# Side-chain swaps in a minibinder against a DUF2845 protein

An arginine on a β-strand is the most distinctive residue of this site, offering a long aliphatic stem to pack against and a charged tip to hydrogen-bond with. It belongs to the target, a DUF2845 domain-containing protein from Cystobacterineae. The binder is a 63-residue miniprotein with three helices. All structures here are predicted, and the effects on binding are computed from those models rather than measured.

Target sequence: MRSLLMVLPLALFSLPELGHAASLRCGANLVSDGASRNEVLAKCGEPSDKAVRNVAQETKKQTGEGESSKEIVYKTFEDWTYNFGTNRLMQVVTFEEGKLIDVKSTRHGH

Starting binder: MSEEEERYYRKINRMLIALYKIGAISSSQFRRFASIFDNGDKGQLKALYRELKRLYEEAKRRA

A model of the two together, with the target as the first chain:
Amino acid sequence: MRSLLMVLPLALFSLPELGHAASLRCGANLVSDGASRNEVLAKCGEPSDKAVRNVAQETKKQTGEGESSKEIVYKTFEDWTYNFGTNRLMQVVTFEEGKLIDVKSTRHGH
Amino acid sequence: MSEEEERYYRKINRMLIALYKIGAISSSQFRRFASIFDNGDKGQLKALYRELKRLYEEAKRRA
Repeated sequence: MRSLLMVLPLALFSLPELGHAASLRCGANLVSDGASRNEVLAKCGEPSDKAVRNVAQETKKQTGEGESSKEIVYKTFEDWTYNFGTNRLMQVVTFEEGKLIDVKSTRHGH
Repeated sequence: MSEEEERYYRKINRMLIALYKIGAISSSQFRRFASIFDNGDKGQLKALYRELKRLYEEAKRRA
């Protein structure tokens, strides 16, 4: 049908950006993707919990023989858990190499 | 808390953040809505959800 492929993509244009970028709301403060740990501390205070994870990542490394080899390197992730009370789900903020990359909701707070 | 109730709370918070980011609500509205969500009872949260959903749908129509 006449460019209906393109019409559905109006959803693309109308993509509401509804909370797609990771954002942490701390009262009336908002912290987004790329925020440093210090920025999160300044706007949100100390988290209820902090955990560090070192995650193995497989990469290709050029060996110089025209072949590549697999190399395992570790990236440091840090998860901070915030408890914002009974009306909010607890938030887990993830930092990759010191920068905020994800915020996800988990159990309700207390 | 039920899975449905968790989705409900997530929707409220997500709509609040989204509306603020796109400029559909002012900073004072953001502060007021955030306070209602953080401190309100179930009835107040229901009213907040309806208001946020109305504003969100309005913002979609204007996009």

That arginine is the target's Arg25. In the starting model, the binder's first two helices meet it and the nearby Ser23, Ala28 and Leu30, and also reach the target loop carrying Asn87, Arg88 and Leu89. Each trial makes one swap in the reference, meaning the best design so far, and is compared with it.

## Trial 1: lysine 60 to arginine

The binder's Lys60, on helix 3, has no steady contact with the target. Carrying arginine here, the predicted complex appears about as stable as the reference, which stays. The variant has no reliable pose to inspect, but little change is plausible when one positive side chain replaces another away from the interface.

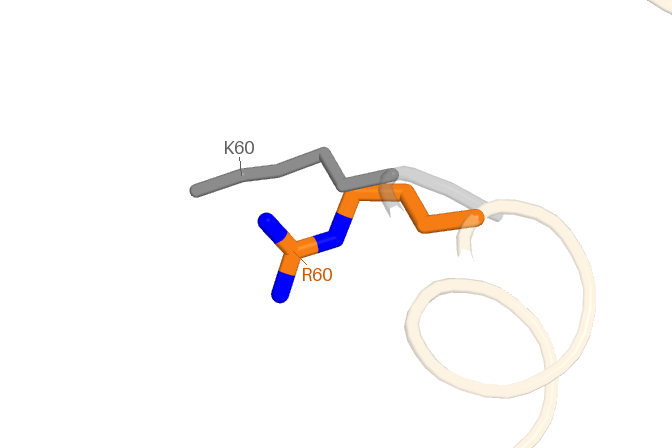
Lysine 60 to arginine, old side chain gray and new one orange; target residues, blue in these close-ups, are too distant to appear. Each close-up shows one of several predicted models, with close polar atoms joined by dashes; only those that persist from model to model count as bonds in the text.

## Trial 2: tyrosine 56 to histidine

Also on helix 3, Tyr56 rests against the target's Pro16. Histidine leaves the design an equally good binder in the prediction, and is not kept. Its placement is uncertain, though the result suggests that the tyrosine contact contributes little.

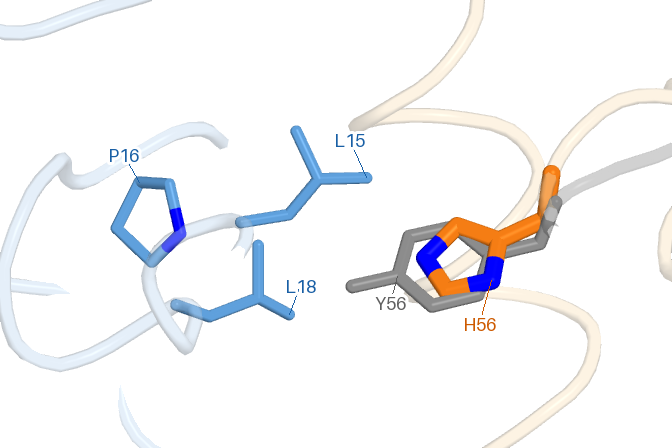
Tyrosine 56 to histidine, with target Leu15, Pro16 and Leu18.

## Trial 3: alanine 34 to serine

Ala34, on the binder's helix 2, packs against the target's Arg25. The serine variant is predicted to bind better and becomes the reference.

Ser34 retains the packing and adds a hydrogen bond to the backbone of target Gly27. The likely advantage is a hydroxyl that finds a polar partner while adding little bulk. Elsewhere, the binder's Met1 and Glu6 gain contact with target Arg107, and its Tyr9 with Leu89, while its Asp38 loses a backbone hydrogen bond to Asn87, so the effect may not be purely local.

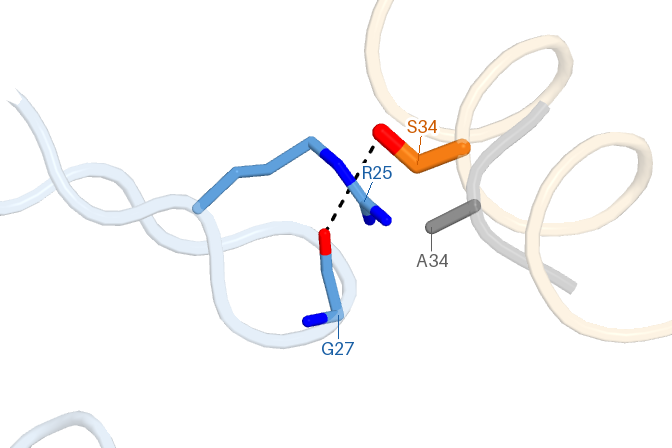
Alanine 34 to serine, with target Arg25 and Gly27.

## Trial 4: phenylalanine 30 to alanine

One turn earlier on helix 2, Phe30 lies against the target's Arg25 and Ala28. Alanine, placed in the reference, shifts predicted binding sharply for the worse and is discarded. No dependable pose emerges. A methyl group presumably cannot replace the broad nonpolar surface of the ring.

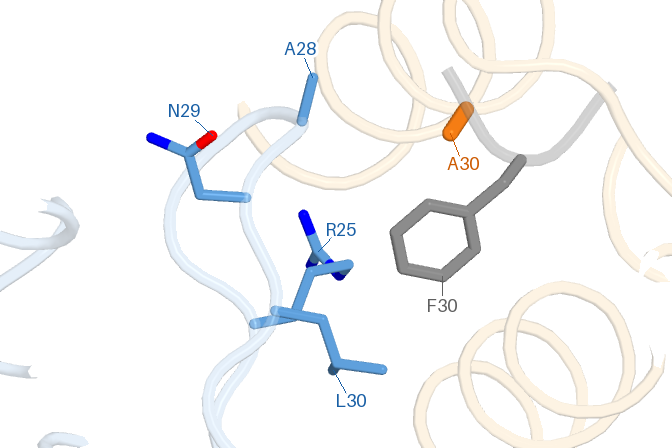
Phenylalanine 30 to alanine, with target Arg25, Ala28, Asn29 and Leu30.

## Trial 5: glutamate 6 to aspartate

Glu6, on the binder's helix 1, leans on the target's Arg107. The calculations indicate that aspartate disfavors complex formation, so glutamate stays. The variant is not placed with confidence. Since the charge is unchanged, the shorter reach or aspartate's poorer fit to a helix may be responsible.

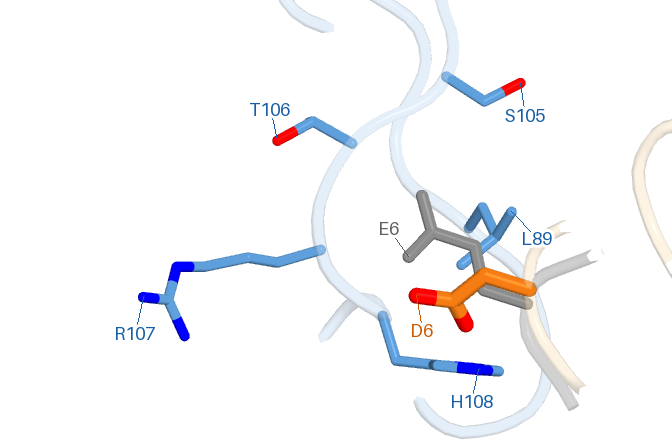
Glutamate 6 to aspartate, with target Leu89, Ser105, Thr106, Arg107 and His108.

## Trial 6: aspartate 38 to threonine

Asp38, toward the end of the binder's helix 2, forms a salt bridge with target Arg25. With threonine, the modelled complex appears far less stable than the reference, and the swap is dropped. The pose is unresolved, but a neutral, branched side chain cannot make that salt bridge, which probably accounts for part of the loss.

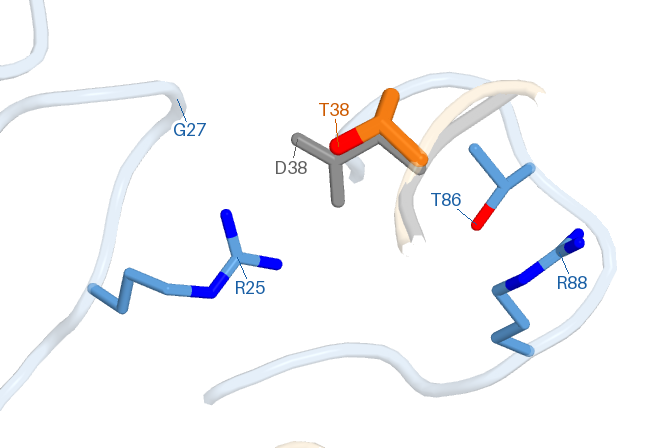
Aspartate 38 to threonine, overlaid on the reference pose, with target Arg25, Gly27, Thr86 and Arg88.

## Trial 7: phenylalanine 30 to histidine

This swap replaces the ring lying on target Arg25 and Ala28 with an imidazole. It leaves a much weaker predicted binder, and Phe30 stays. There is no trustworthy pose, but aromatic character alone seems insufficient: histidine is smaller and more polar, and may cover this patch poorly.

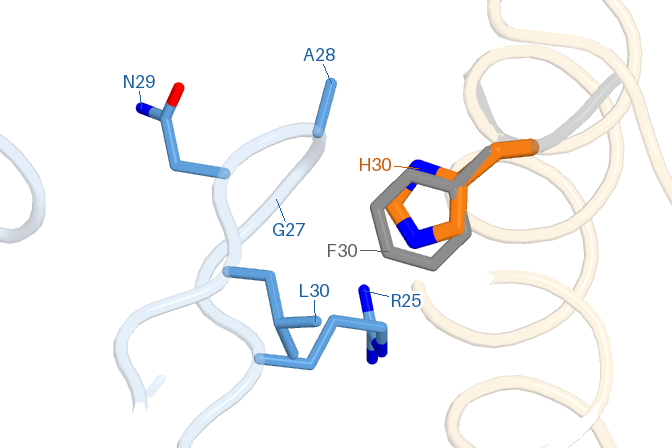
Phenylalanine 30 to histidine, overlaid on the reference pose, with target Arg25, Gly27, Ala28, Asn29 and Leu30.

## Trial 8: aspartate 38 to glutamate

Here the binder's salt-bridge partner for target Arg25 grows by a methylene. The glutamate variant is expected to bind far worse and is set aside. It also lacks a reliable pose. Together with threonine, it suggests that this position needs both a negative charge and aspartate's short reach.

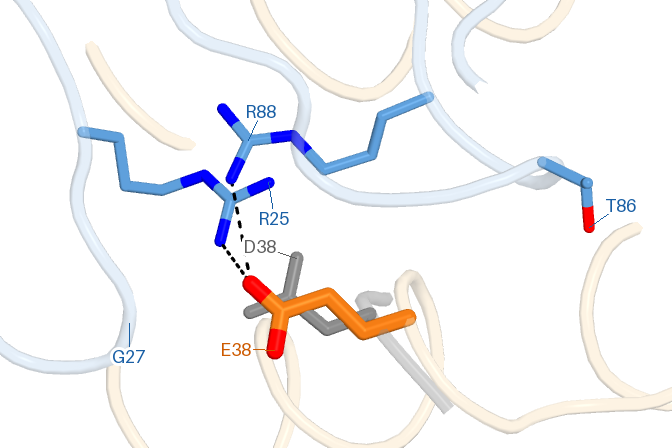
Aspartate 38 to glutamate, with target Arg25, Gly27, Thr86 and Arg88.

## Trial 9: methionine 1 to tyrosine

The binder's N-terminal Met1 touches target Arg88 and Arg107, and its backbone hydrogen-bonds to Arg107. Tyrosine shifts predicted binding unfavorably and is not adopted. With the pose uncertain, the cause is unclear; a rigid ring may settle against the arginines less easily than a flexible chain.

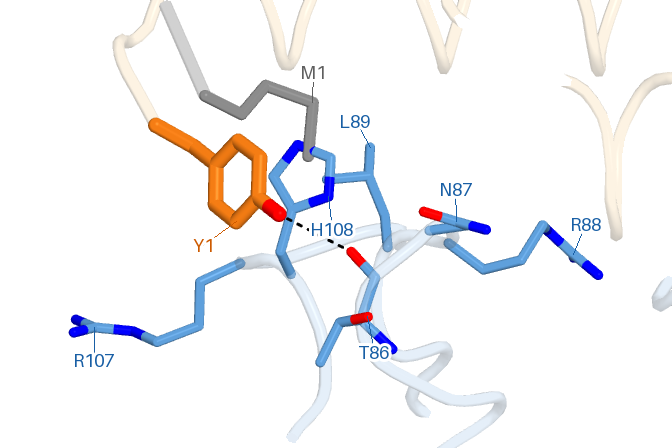
Methionine 1 to tyrosine, with target Thr86, Asn87, Arg88, Leu89, Arg107 and His108.

## Trial 10: tyrosine 56 to phenylalanine

This swap takes the hydroxyl off the binder ring that rests on target Pro16. The calculations find it about neutral toward complex formation, so the reference stands. Phe56 only grazes the target's Leu18. As with histidine, the inference is that this position is peripheral.

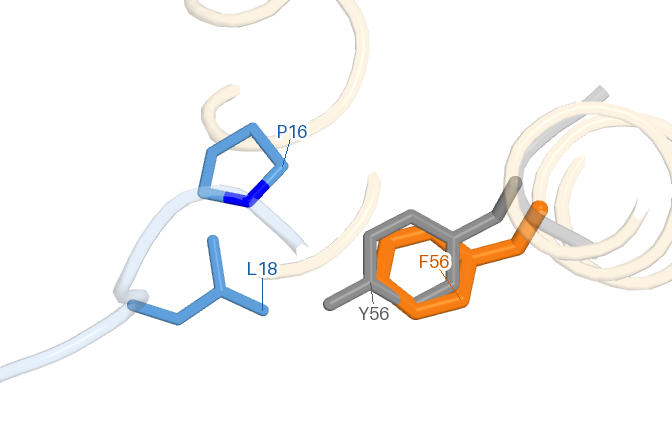
Tyrosine 56 to phenylalanine, with target Pro16 and Leu18.

## Trial 11: phenylalanine 30 to leucine

Leucine offers a branched hydrocarbon in place of the ring against target Arg25 and Ala28. Carrying it, the predicted complex appears much less stable, and the reference is unchanged. The models settle on no firm pose. Hydrophobicity is apparently not enough without the reach and flat face of phenylalanine.

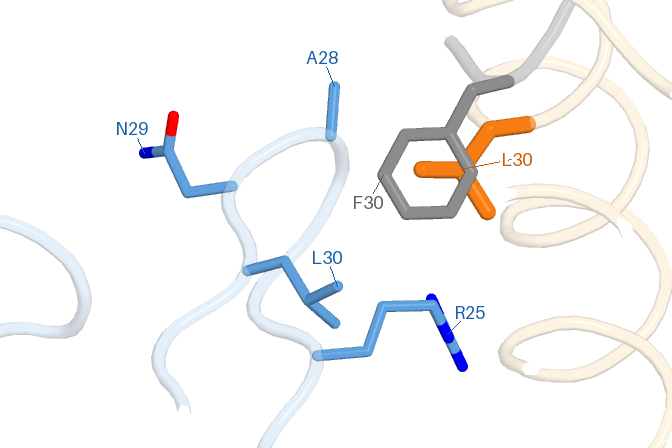
Phenylalanine 30 to leucine, with target Arg25, Ala28, Asn29 and Leu30.

## Trial 12: phenylalanine 37 to histidine

Phe37, on the binder's helix 2, packs against target Arg88 and hydrogen-bonds to it through its own backbone. Histidine makes the design a stronger predicted binder, and this variant, still carrying Ser34, becomes the reference.

The pose shifts. His37 still lies against Arg88, but its side chain now hydrogen-bonds to Arg25 and to the backbone of Asn87, while its own backbone also bonds to Asn87. The binder's Asp38 regains its backbone bond to Asn87 and adds a salt bridge with Arg88. On helix 1, Tyr9 moves from target Leu89 to Asn87, and Met1 and Glu6 lose their packing on Arg107. An imidazole probably suits this polar spot because it can both pack and hydrogen-bond, linking the target's strand and loop.

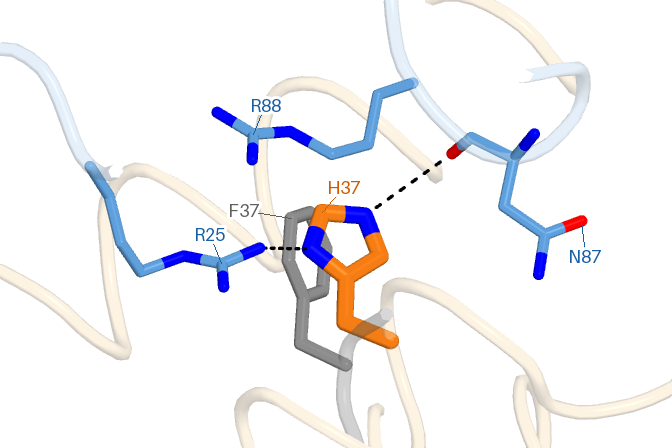
Phenylalanine 37 to histidine, with target Arg25, Asn87 and Arg88.

## Trial 13: phenylalanine 30 to lysine

This swap puts a long, charged chain where the binder's ring meets target Arg25 and Ala28. The lysine variant binds far worse by prediction and is discarded. No convincing pose is found. Besides losing the ring, it would bring a positive charge near Arg25, a likely further penalty.

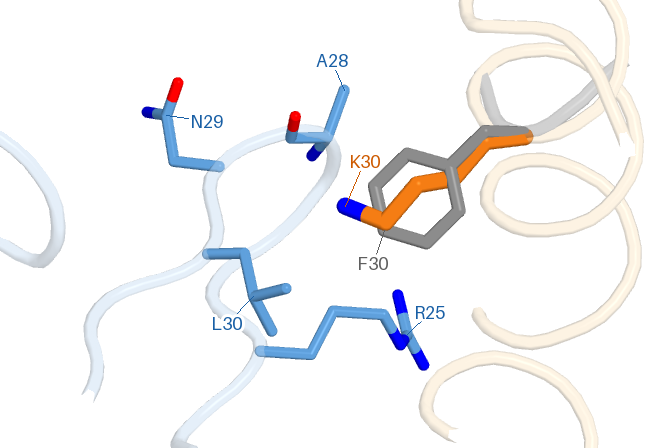
Phenylalanine 30 to lysine, overlaid on the reference pose, with target Arg25, Ala28, Asn29 and Leu30.

## Trial 14: tyrosine 9 to aspartate

Tyr9, on the binder's helix 1, now packs against the target's Asn87. Aspartate shifts predicted binding strongly for the better, and joins Ser34 and His37 in the new reference.

Asp9 sits against target Arg88 and Leu89 and hydrogen-bonds to the backbone of Leu89. The binder's Met1 gains contact with Asn87, Arg88 and Leu89, while its Asn13 gives up a hydrogen bond to Arg25. A short carboxylate is a good acceptor for a backbone amide, and removing the bulky ring may let the loop fit more snugly. The positive charge of Arg88 could help too, although no salt bridge to Asp9 is seen.

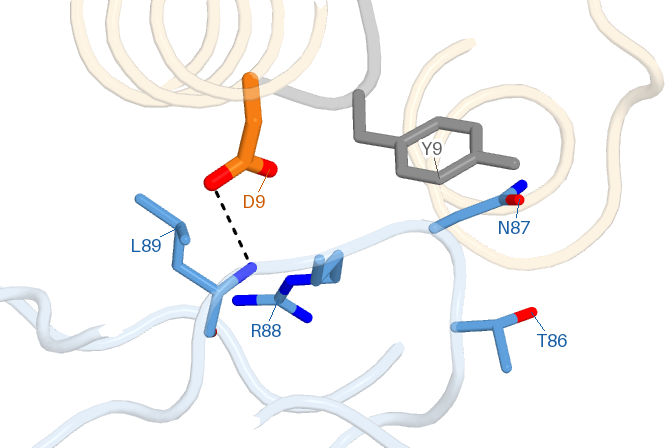
Tyrosine 9 to aspartate, with target Thr86, Asn87, Arg88 and Leu89.

## Trial 15: phenylalanine 30 to methionine

A flexible, nonpolar chain replaces the ring against target Arg25 and Ala28. The calculations indicate that methionine disfavors complex formation, and Phe30 is retained.

Met30 reaches both target residues, and the binder's Asn13 recovers its bond to Arg25. However, the binder's Tyr20 loses its packing on target Leu30, and Ser34 its packing on Arg25. Methionine may imitate the ring's reach without supporting its neighbors as well. The penalty is milder than for the other swaps here, though those were tested in earlier references.

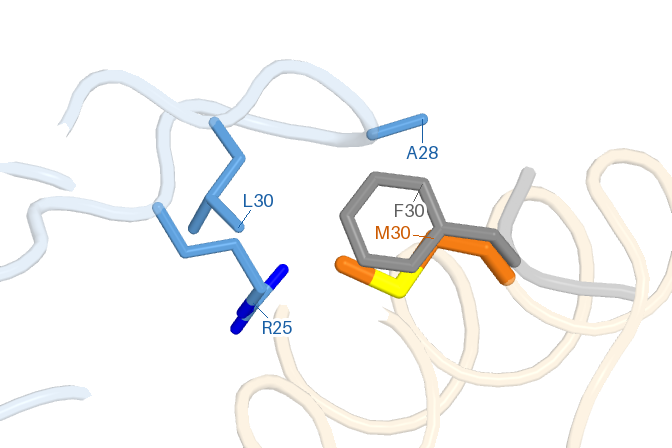
Phenylalanine 30 to methionine, with target Arg25, Ala28 and Leu30.

## Trial 16: glutamate 6 to arginine

In this reference, the binder's Glu6 packs on target Leu89 and forms a salt bridge with Arg107. With the charge reversed, the modelled complex appears about as stable, and the swap is not kept. Arg6 loses the salt bridge but still lies against Leu89. Given the earlier loss with aspartate, a long, helix-friendly side chain may matter more here than charge.

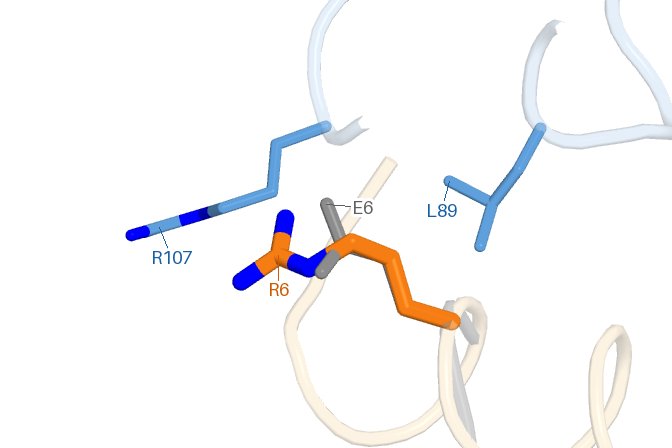
Glutamate 6 to arginine, with target Leu89 and Arg107.

## Trial 17: leucine 45 to methionine

Leu45, on the binder's helix 3, just brushes the target's Asn87. Methionine leaves an equally good predicted binder, so leucine stays. The contact remains marginal, which probably explains why exchanging similar nonpolar residues does so little.

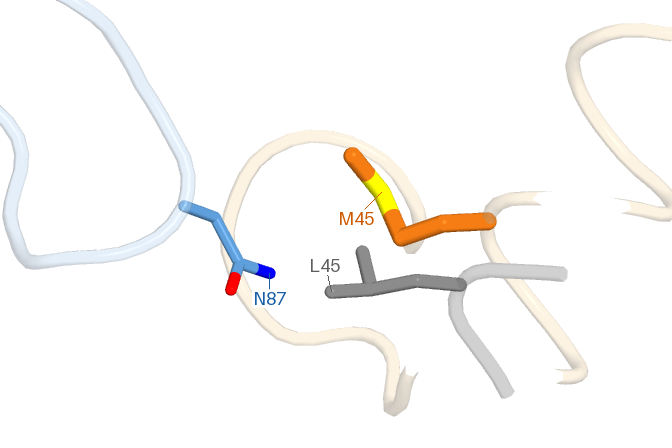
Leucine 45 to methionine, with target Asn87.

## Trial 18: serine 34 to glutamine

The binder's Ser34 now both packs on target Arg25 and hydrogen-bonds to it. The glutamine variant is predicted to bind far worse, and serine stays. Its pose cannot be assigned with confidence. Since alanine fits here and serine does better, glutamine is probably too large, despite its ability to hydrogen-bond.

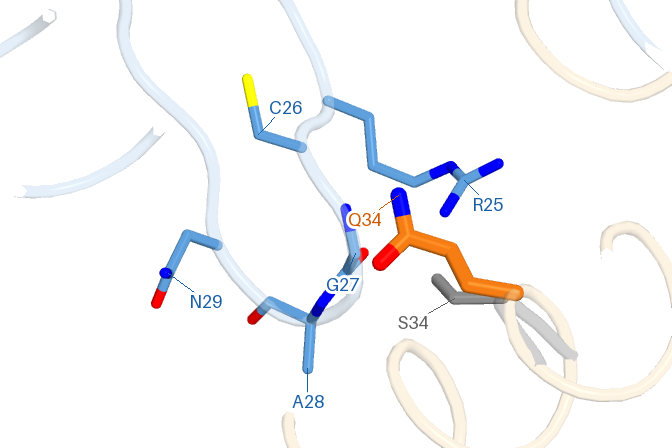
Serine 34 to glutamine, overlaid on the reference pose, with target Arg25, Cys26, Gly27, Ala28 and Asn29.

## The best design

The best design is the variant from trial 14, carrying alanine 34 to serine, phenylalanine 37 to histidine and tyrosine 9 to aspartate. It is predicted to bind far better than the start, and its interface is modelled with confidence.

Final binder: MSEEEERYDRKINRMLIALYKIGAISSSQFRRFSSIHDNGDKGQLKALYRELKRLYEEAKRRA

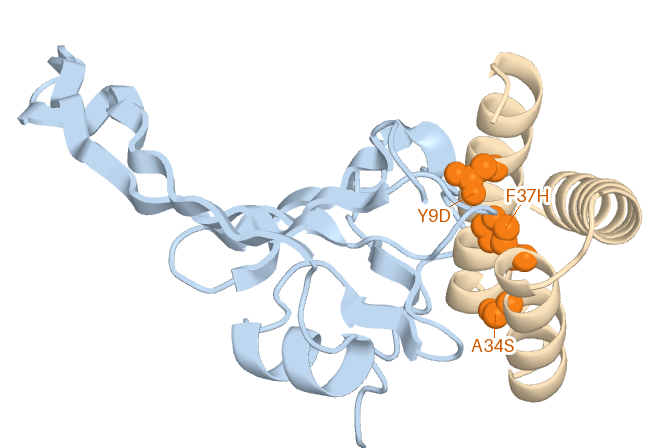
The final complex, with the target pale blue, the binder pale orange and the side chains that differ from the start as orange spheres.

## What this target wants from a binder

The predictions favor a binder that surrounds the target's Arg25 with closely fitted side chains from helix 2. Position 30 prefers phenylalanine, lying on Arg25 and Ala28. Position 34 calls for a small hydrogen-bonding residue, serine. Position 37 favors histidine, which bonds to both Arg25 and Asn87, and position 38 favors aspartate, which pairs with Arg25 and Arg88.

On helix 1, the largest predicted gain comes from aspartate at position 9, bonded to the backbone of target Leu89. Position 6 seems to want length more than a particular charge, and methionine is preferred over tyrosine at position 1. The binder's Leu16, Ile17, Tyr20 and Lys21 together cover target Ser23, Arg25 and Leu30, but their preferences are untested. Positions 45, 56 and 60 on helix 3 appear indifferent to the swaps tried.

The models argue against replacing the binder's Phe30 with smaller, aliphatic or charged residues, adding much bulk at 34, neutralizing or lengthening Asp38, shortening Glu6, or leaving a large ring at 9. Around Arg25, even a conservative swap can carry a large predicted cost, so size and shape deserve as much attention as charge.